# Nanobody substitutions against a Bacteroides ParB/Sulfiredoxin domain-containing protein

Target sequence: MNKNIISVKDLYIGGKMIAFIKGNRSVNSKNISRKKKSFEKFGMNLVPLMYVDGQKAVNDGCTLVHPITKEDIPDEEASKYVAIVEGQHRYTAAEETGLDEEKLFLYECYSNENTKEILSETNTITDPWSGADYANGAALFNPQNKLAKFTKELADLGYPTTTIGYIACFAPGKLGKTAYCNLIAGKEIKTDYNLERAKYFLDAARTKFDNSFIAKRYLITVVADLSTEHGYKLVCDALKQMPDAIVKRVLEAKSEEKQSILKMTLESLLNK

Starting nanobody, numbered sequentially: EVQLVESGGGLVQAGGSLRLSCVASGITIRDRFMAWYRQPPGNERDWVATIGPRSTEYADSVKGRFTVSRDNAKNTLYLQMNSLEPEDTATYYCWDPRYGIWGQGTLVTVSS

Co-folded model of the target and the binder:
């Protein structure tokens, strides 16, 4: 079993309980009904819950609350809990439908950011396709599928789901929730992905950058854009020729400058 | 008002058997995840066994010797402990993680 996705049962065996964070958005009945329908159809949560350690949440200034009673959990008890930062409706729906704890999956938030910032980001994004939970679910239920294997491999190396989709499709937003749900169900994927191209890019990128940088999307954004004009093989071959001094400059640059440096350098290498 | 009450602990010779009970009140344990834990003297609580709607699991140290079960009509969880060893000496707790509650514990002492 992949170390990043666990069941609620695994969590309980480890001696942890589940908490919500006080002041997170309210659970609404319409969203609960949709989640109940999904659980009844599939017998599991297709989108794993995301959590942080309870002590981390409290250290970051949050108050934990019990998911059922809604009562505050004393801060000194925080280490006994994990705190849900995304998936309150799915957890509540699972409780209301009696979904087996073996079939309710969750993963620890990959980010070390402050818990309040994570909550603000997830509340602003309607459907976070992040992390290994989708990739792990797809690989768990369809272990022979090449796309599922590809997404799991990158997720295990710390790539966000959005970056994985960008690499697979050379475009943003093309490998989303519907595609992952179909992949988990063993259904045909209608998204236009290309694993040969993706591996070609990764092989080239890894000659210059480590996985932690490649996972941040700066490089794939530029390479995919330039590939529309030049084709991916030429752009990736140019990437392999990037001077070490430029690699260092990209790593040291401010976030808003990294793509510009990458684009200008790759355009130069493509020999305008 | 919500509580779990364990009973059935005591002194038993090595190789002997005990059955522990955990009676739930104020909540129902029907078809829900419940667990047994134990705390050996001077140590932290260790997981022993889990019962869910469709499955049971056991720590390797007790597998084949202990059996968890429940009686939904009596709202009671059981732990049948056979072939007891001195290393099984501990205070045994039942646990409902959904409500975040533990029982008071029942002491099992296994003499050699």
């Amino acid at each position: 079993m992949n170390k990043n996705i666990i069941s609620v049962k695994d969590l309980y065996i480890g001696g942890k309980m589940i908490a919500f964070i006080k002041g997170n958005r309210s659970v609404n009945s319409k969203n609960i009904s949709r989640k109940k329908k999904s659980f009844e159809k599939f017998g599991m949560n297709l989108v794993p819950l995301m959590y942080v350690d309870g002590q981390k949440a409290v250290n970051d200034g949050c108050t934990l609350v019990h998911p059922i009673t809604k009562e505050d959990i004393p801060d000194e008890e925080a280490s006994k809990y994990v705190a849900i930062v995304e998936g309150q409706h799915r957890y509540t729906a699972a409780e209301e439908t009696g979904l087996d704890e073996e079939k309710l999956f969750l993963y620890e938030c990959y980010s070390n950011e402050n818990t309040k910032e994570i909550l603000s980001e997830t509340n602003t994004i309607t459907d976070p396709w992040s992390g290994a939970d989708y990739a792990n679910g797809a690989a768990l239920f369809n272990p022979q599928n090449k796309l599922a294997k590809f997404t799991k491999e990158l997720a295990d190396l710390g790539y966000p789901t959005t970056t994985i989709g960008y690499i697979a499709c050379f475009a943003p937003g093309k490998l989303g929730k519907t595609a992952y749900c179909n992949l988990i169900a063993g259904k045909e994927i209608k998204t236009d992905y290309n694993l040969e191209r993706a591996k070609y890019f990764l092989d080239a990128a890894r000659t210059k950058f480590d996985n932690s940088f490649i996972a941040k999307r700066y490089l794939i954004t530029v390479v995919a854009d330039l590939s529309t004009e030049h084709g991916y093989k030429l752009v990736c071959d140019a990437l392999k020729q990037m001077p070490d001094a430029i690699v260092k400059r990209v790593l040291e640059a401010k976030s808003e400058e990294k793509q510009s440096i990458l684009k200008m350098t790759l355009e130069s290498l493509l020999n305008k | 008002e919500v509580q779990l009450v364990e009973s059935g602990g005591g002194l038993v010779q090595a190789g002997g058997s005990l059955r522990l009970s955990c009676v739930a009140s104020g909540i129902t344990i029907r078809d829900r995840f419940m667990a047994w834990y134990r705390q050996p003297p001077g140590n932290e609580r260790d997981w022993v066994a889990t019962i869910g709607p469709r499955s049971t699991e056991y720590a390797d140290s007790v597998k084949g010797r202990f059996t968890v079960s429940r009686d939904n009509a009596k709202n009671t969880l059981y732990l049948q402990m056979n072939s007891l060893e001195p290393e099984d000496t501990a205070t045994y707790y039942c646990w409902d993680p959904r409500y975040g509650i533990w029982g008071q514990g029942t002491l099992v002492t296994v003499s050699s």

All structures and outcomes here are computed predictions, untested by experiment.

## Step 1

Against the target, the p.Pro97Leu/p.Arg98Asn/p.Tyr99Ser form is predicted to perform far worse than the starting design, which remains the incumbent (the best so far). In the original CDR3, Pro97 rests on target Tyr12, while Arg98 and Tyr99 contact target His66 and Ile68. Arg98 also forms a salt bridge with target Glu95. The variant has no reliable pose, and no single substitution can be blamed.

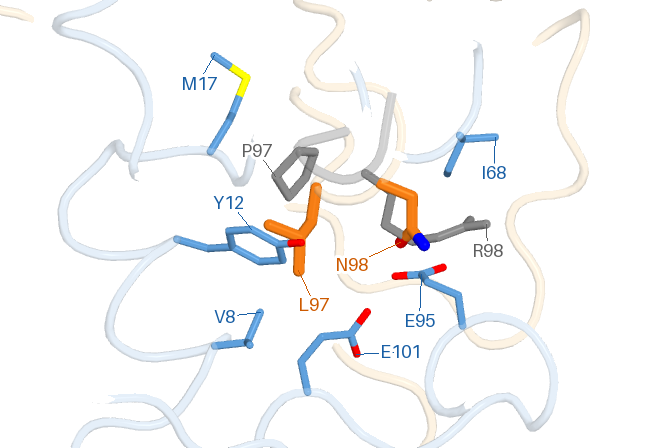
Substitutions p.Pro97Leu/p.Arg98Asn overlaid on the incumbent's pose near target Tyr12, Ile68 and Glu95, with old side chains gray, new ones orange and target residues blue. Dashes in these pictures mark polar contacts in a single prediction; some don't hold up in repeat predictions, and the text doesn't count them.

## Step 2

With p.Glu57Pro installed, the nanobody is expected to prove a much inferior binder. Glu57, in CDR2, packs against target Lys9 and pairs with its charge. Proline removes that charge and restricts the backbone, either of which may explain why no convincing complex emerges.

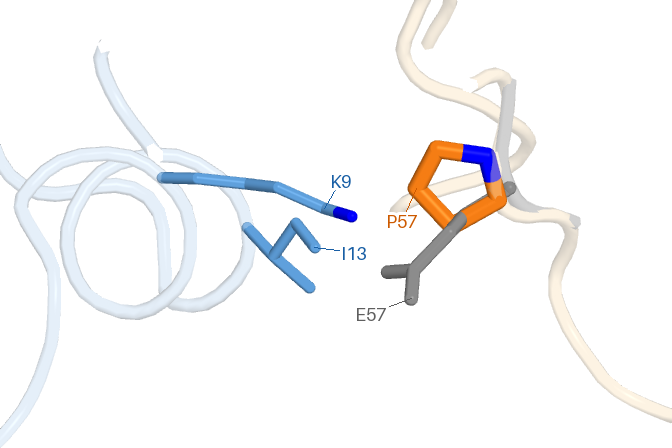
Substitution p.Glu57Pro overlaid on the incumbent's pose, beside target Lys9 and Ile13.

## Step 3

Carrying p.Pro53Ala/p.Glu57Val/p.Pro97Ile, the binder is predicted to attach far less firmly. It gives up the salt bridge to target Lys9, along with the prolines that lie against target Asp100 and Tyr12. Its placement is uncertain, and the three effects cannot be separated.

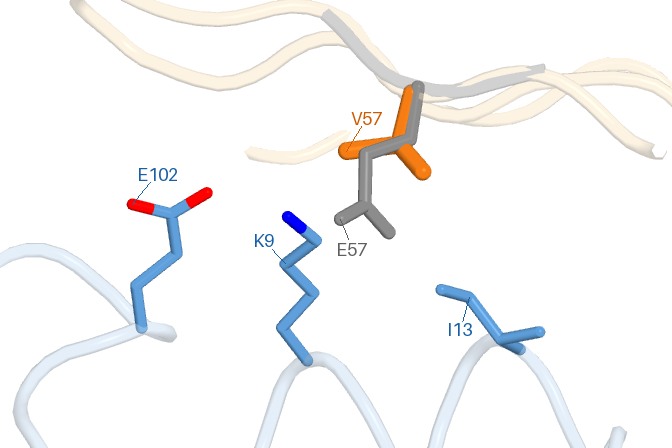
Substitution p.Glu57Val overlaid on the incumbent's pose, near target Lys9, Ile13 and Glu102.

## Step 4

Once p.Arg32Trp/p.Phe33Ala/p.Arg54Lys is in the sequence, predicted affinity is lower. In the incumbent, Arg32 (CDR1) and Arg54 (CDR2) pair with target Glu95 and Asp100 respectively, while Phe33 sits against target Lys9, Tyr12 and Glu101. Lysine conserves a charge, but losing Arg32's charge or Phe33's ring could account for the poorly defined complex.

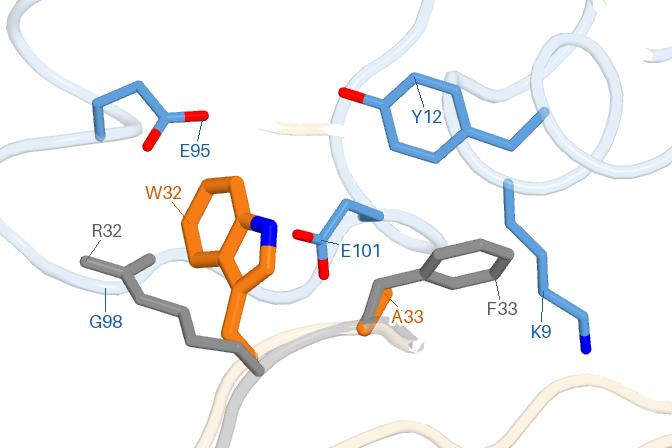
Substitutions p.Arg32Trp/p.Phe33Ala overlaid on the incumbent's pose, near target Lys9, Tyr12, Glu95 and Glu101.

## Step 5

The p.Phe33Tyr form performs worse than the incumbent in the prediction. Only a hydroxyl is added, yet the binder no longer docks reliably. The space among target Lys9, Tyr12 and Glu101 may suit a plain ring without accommodating a polar tip.

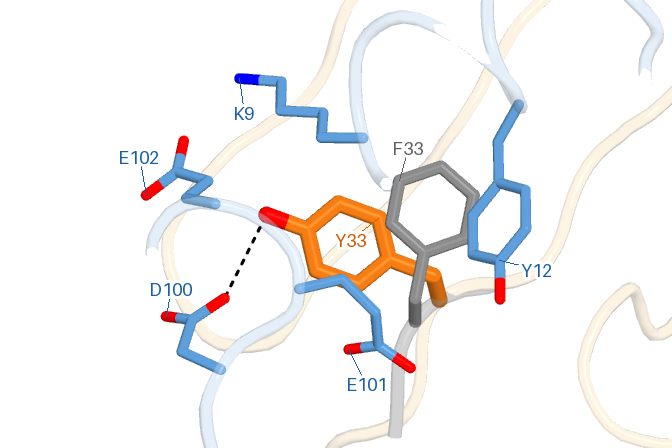
Substitution p.Phe33Tyr, with target Lys9, Tyr12 and Glu101.

## Step 6

With p.Pro53Gly installed, the design is predicted to be a superior binder and becomes the incumbent. Pro53 packs against target Asp100, whereas glycine only grazes it. The gains lie elsewhere: binder Phe33 adds contact with target Ile13 and a backbone hydrogen bond to Glu101, and binder Ser55 hydrogen-bonds to target Lys9. A more flexible CDR2 plausibly lets these neighbors settle.

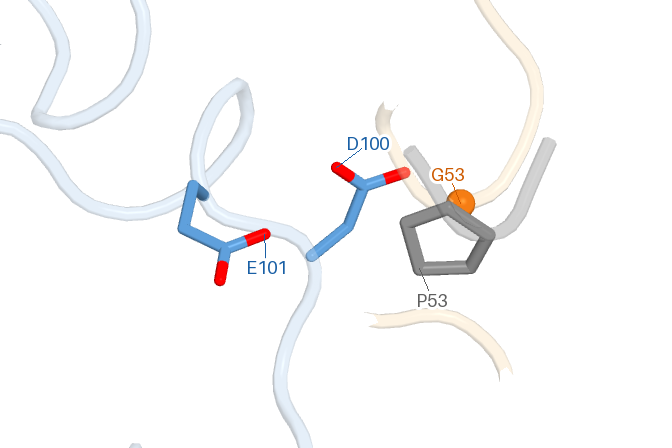
Substitution p.Pro53Gly, with target Asp100 and Glu101.

## Step 7

Carrying p.Pro97Val, the binder is expected to attach much less firmly. Valine could in principle cover target Tyr12 as proline does, but no dependable pose results. Since the leucine and isoleucine variants also lack one, proline probably helps shape CDR3 in a way that hydrophobic bulk cannot.

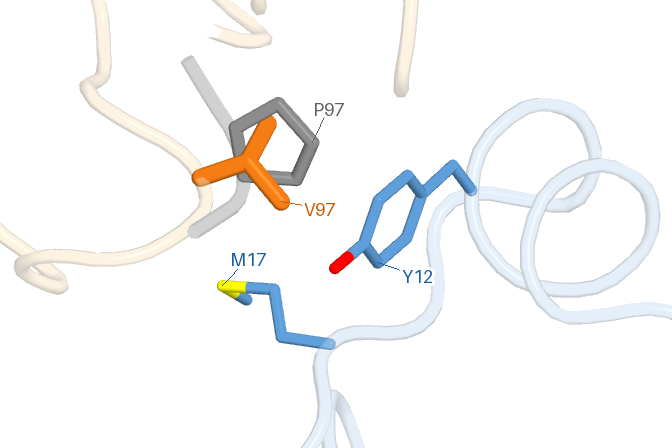
Substitution p.Pro97Val, with target Tyr12 and Met17.

## Step 8

Once p.Arg30Gly/p.Thr50Ser is in the sequence, computed affinity is higher, and both substitutions are kept. Position 30, in CDR1, makes no lasting target contact in either form, and position 50, in CDR2, only brushes target Ile13 in both. The contacts do not explain the gain.

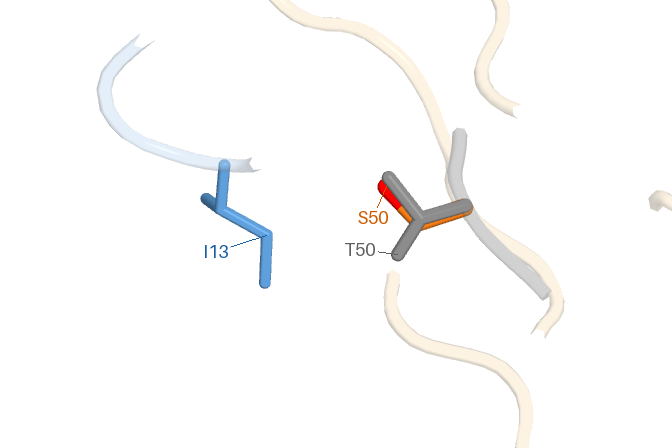
Substitution p.Thr50Ser, beside target Ile13.

## Step 9

Against the target, the p.Asp31Asn/p.Gly52Val/p.Glu57Tyr form is predicted to outperform the incumbent, and replaces it. Gly52 scarcely reaches target Lys9, but valine packs against Lys9, Asp100, Glu101 and Glu102. Glu57 by now rests only on target Ile13; tyrosine keeps that contact, adds Lys9 and hydrogen-bonds to Glu102.

Binder Asn31 lightly touches target Gly98 and Asp100, where aspartate made no stable contact, while binder Ser55 loses its bond to Lys9. Fuller CDR2 packing is a likely explanation, although no substitution is tested alone.

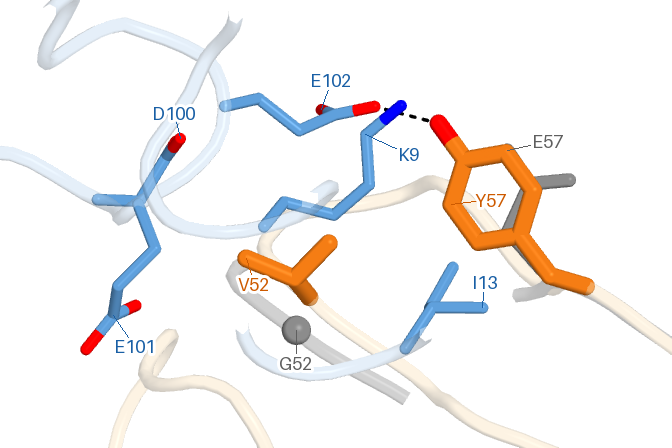
Substitutions p.Gly52Val/p.Glu57Tyr, with target Lys9, Ile13, Asp100, Glu101 and Glu102.

## Step 10

With p.Val52Ala/p.Ser55Thr/p.Tyr57Lys installed, the design is modelled as a far inferior binder. Alanine retains only target Lys9 from valine's contacts. Ser55 and Tyr57 both hydrogen-bond to target Glu102 in the incumbent, and neither replacement does. Thr55 instead leans on Lys9, and Lys57, though still against target Ile13, brings a like charge close to Lys9. Binder Trp95 also loses target Tyr12. Thinner packing, lost bonds and repulsion may all contribute.

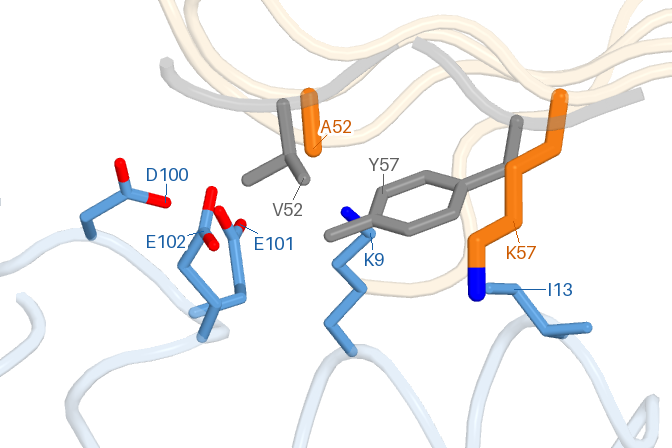
Substitutions p.Val52Ala/p.Tyr57Lys, with target Lys9, Ile13, Asp100, Glu101 and Glu102.

## Step 11

Carrying p.Phe33Lys/p.Trp95Tyr, the binder is predicted to attach far less firmly. Phe33 normally fits among target Lys9, Tyr12, Ile13 and Glu101, and Trp95, in CDR3, covers target Tyr12, Gly15 and Met17. No trustworthy pose remains, perhaps because one ring is exchanged for a charge near Lys9 while the other shrinks.

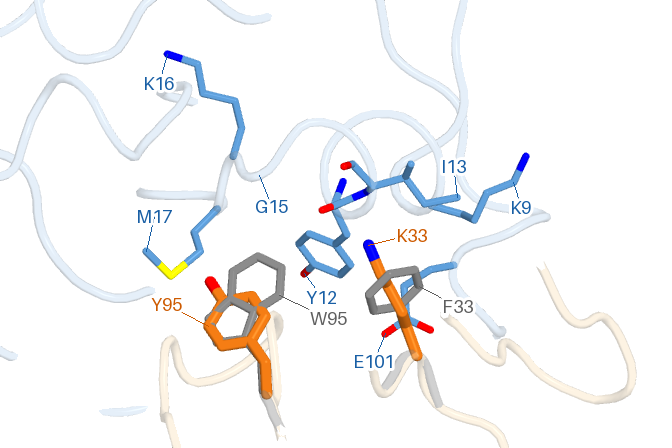
Substitutions p.Phe33Lys/p.Trp95Tyr overlaid on the incumbent's pose, near target Lys9, Tyr12, Gly15 and Met17.

## Step 12

Once p.Tyr99Thr is in the sequence, expected affinity is lower. The ring of Tyr99 lies against target Ile68, whereas threonine holds no consistent contact. It is probably too short to reach this hydrophobic side chain.

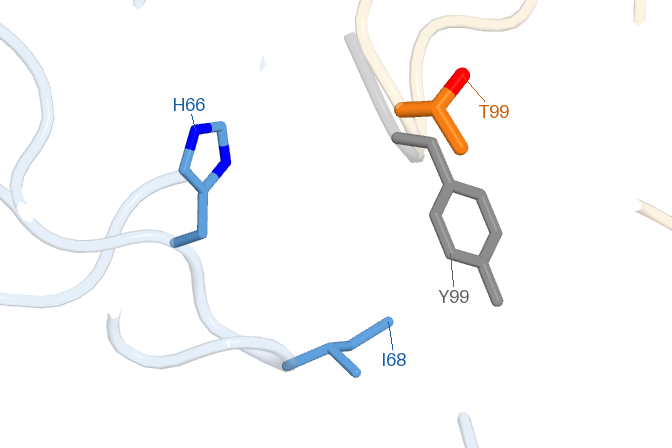
Substitution p.Tyr99Thr, with target His66 and Ile68.

## Step 13

The p.Trp95Asp form is predicted to perform worse than the incumbent. Tryptophan's packing against target Tyr12, Gly15 and Met17 disappears, and aspartate finds no steady partner. A small, charged side chain appears ill suited to this largely nonpolar surface.

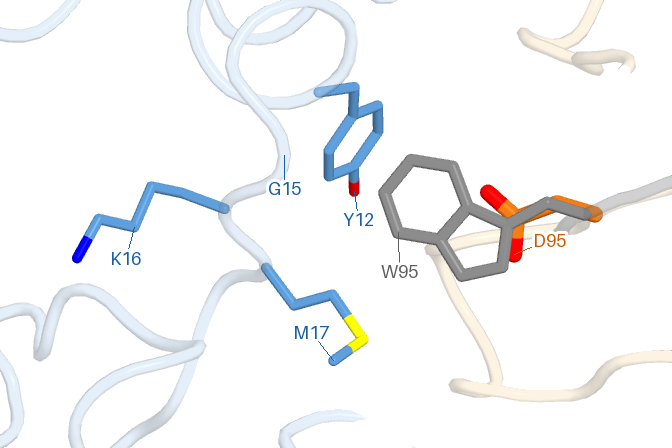
Substitution p.Trp95Asp, with target Tyr12, Gly15, Lys16 and Met17.

## Step 14

With p.Tyr57Arg/p.Gly100Ala installed, the nanobody is expected to be an inferior binder. Arg57 still contacts target Ile13, but forfeits the hydrogen bond to Glu102 and places positive charge beside Lys9. In CDR3, Ala100 skims target Met17 and His66 as glycine does, and now also Tyr81. The parallel with Lys57 suggests that position 57 is the main cause, without proving it.

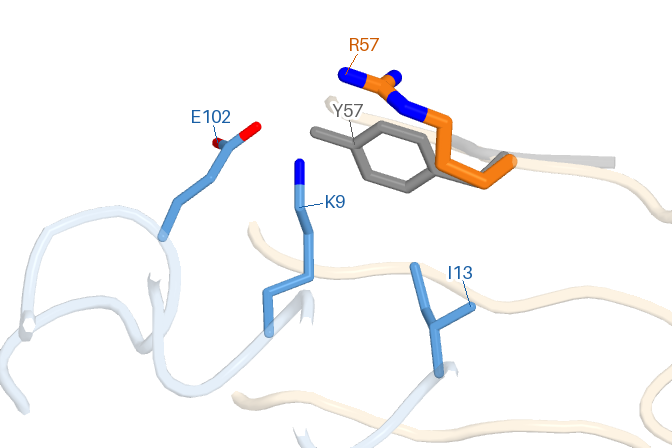
Substitution p.Tyr57Arg, with target Lys9, Ile13 and Glu102.

## What the target favors

The best design comes from step 9 and carries p.Arg30Gly/p.Asp31Asn/p.Thr50Ser/p.Gly52Val/p.Pro53Gly/p.Glu57Tyr. It is predicted to bind far better than the starting nanobody, with moderate confidence in the modelled interface.

Final sequence: EVQLVESGGGLVQAGGSLRLSCVASGITIGNRFMAWYRQPPGNERDWVASIVGRSTYYADSVKGRFTVSRDNAKNTLYLQMNSLEPEDTATYYCWDPRYGIWGQGTLVTVSS

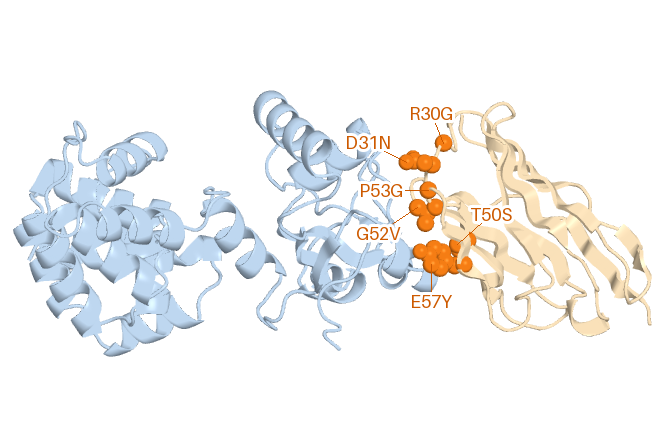
The final complex, with the target pale blue, the binder pale orange and side chains that differ from the start as orange spheres.

The predictions favor ring-shaped side chains around the target helix bearing Lys9, Tyr12 and Ile13: binder Phe33, framework Trp47, Trp95, Pro97 and Tyr57. Binder Tyr99 extends this packing to target Ile68. Along the acidic target loop from Asp100 to Glu102, they favor a compact hydrophobic valine at binder position 52, flexible glycine at 53, and hydroxyls at 55 and 57 that bond to Glu102. Binder Arg32 and Arg98 pair with target Glu95, and Arg32 also with Glu101, although neither arginine is tested alone.

The same predictions argue against a hydroxyl on the binder's Phe33 ring, replacement of Pro97, small polar residues at 95 or 99, and proline at 57. Positive charge at 57 also appears best avoided, since it lands beside target Lys9.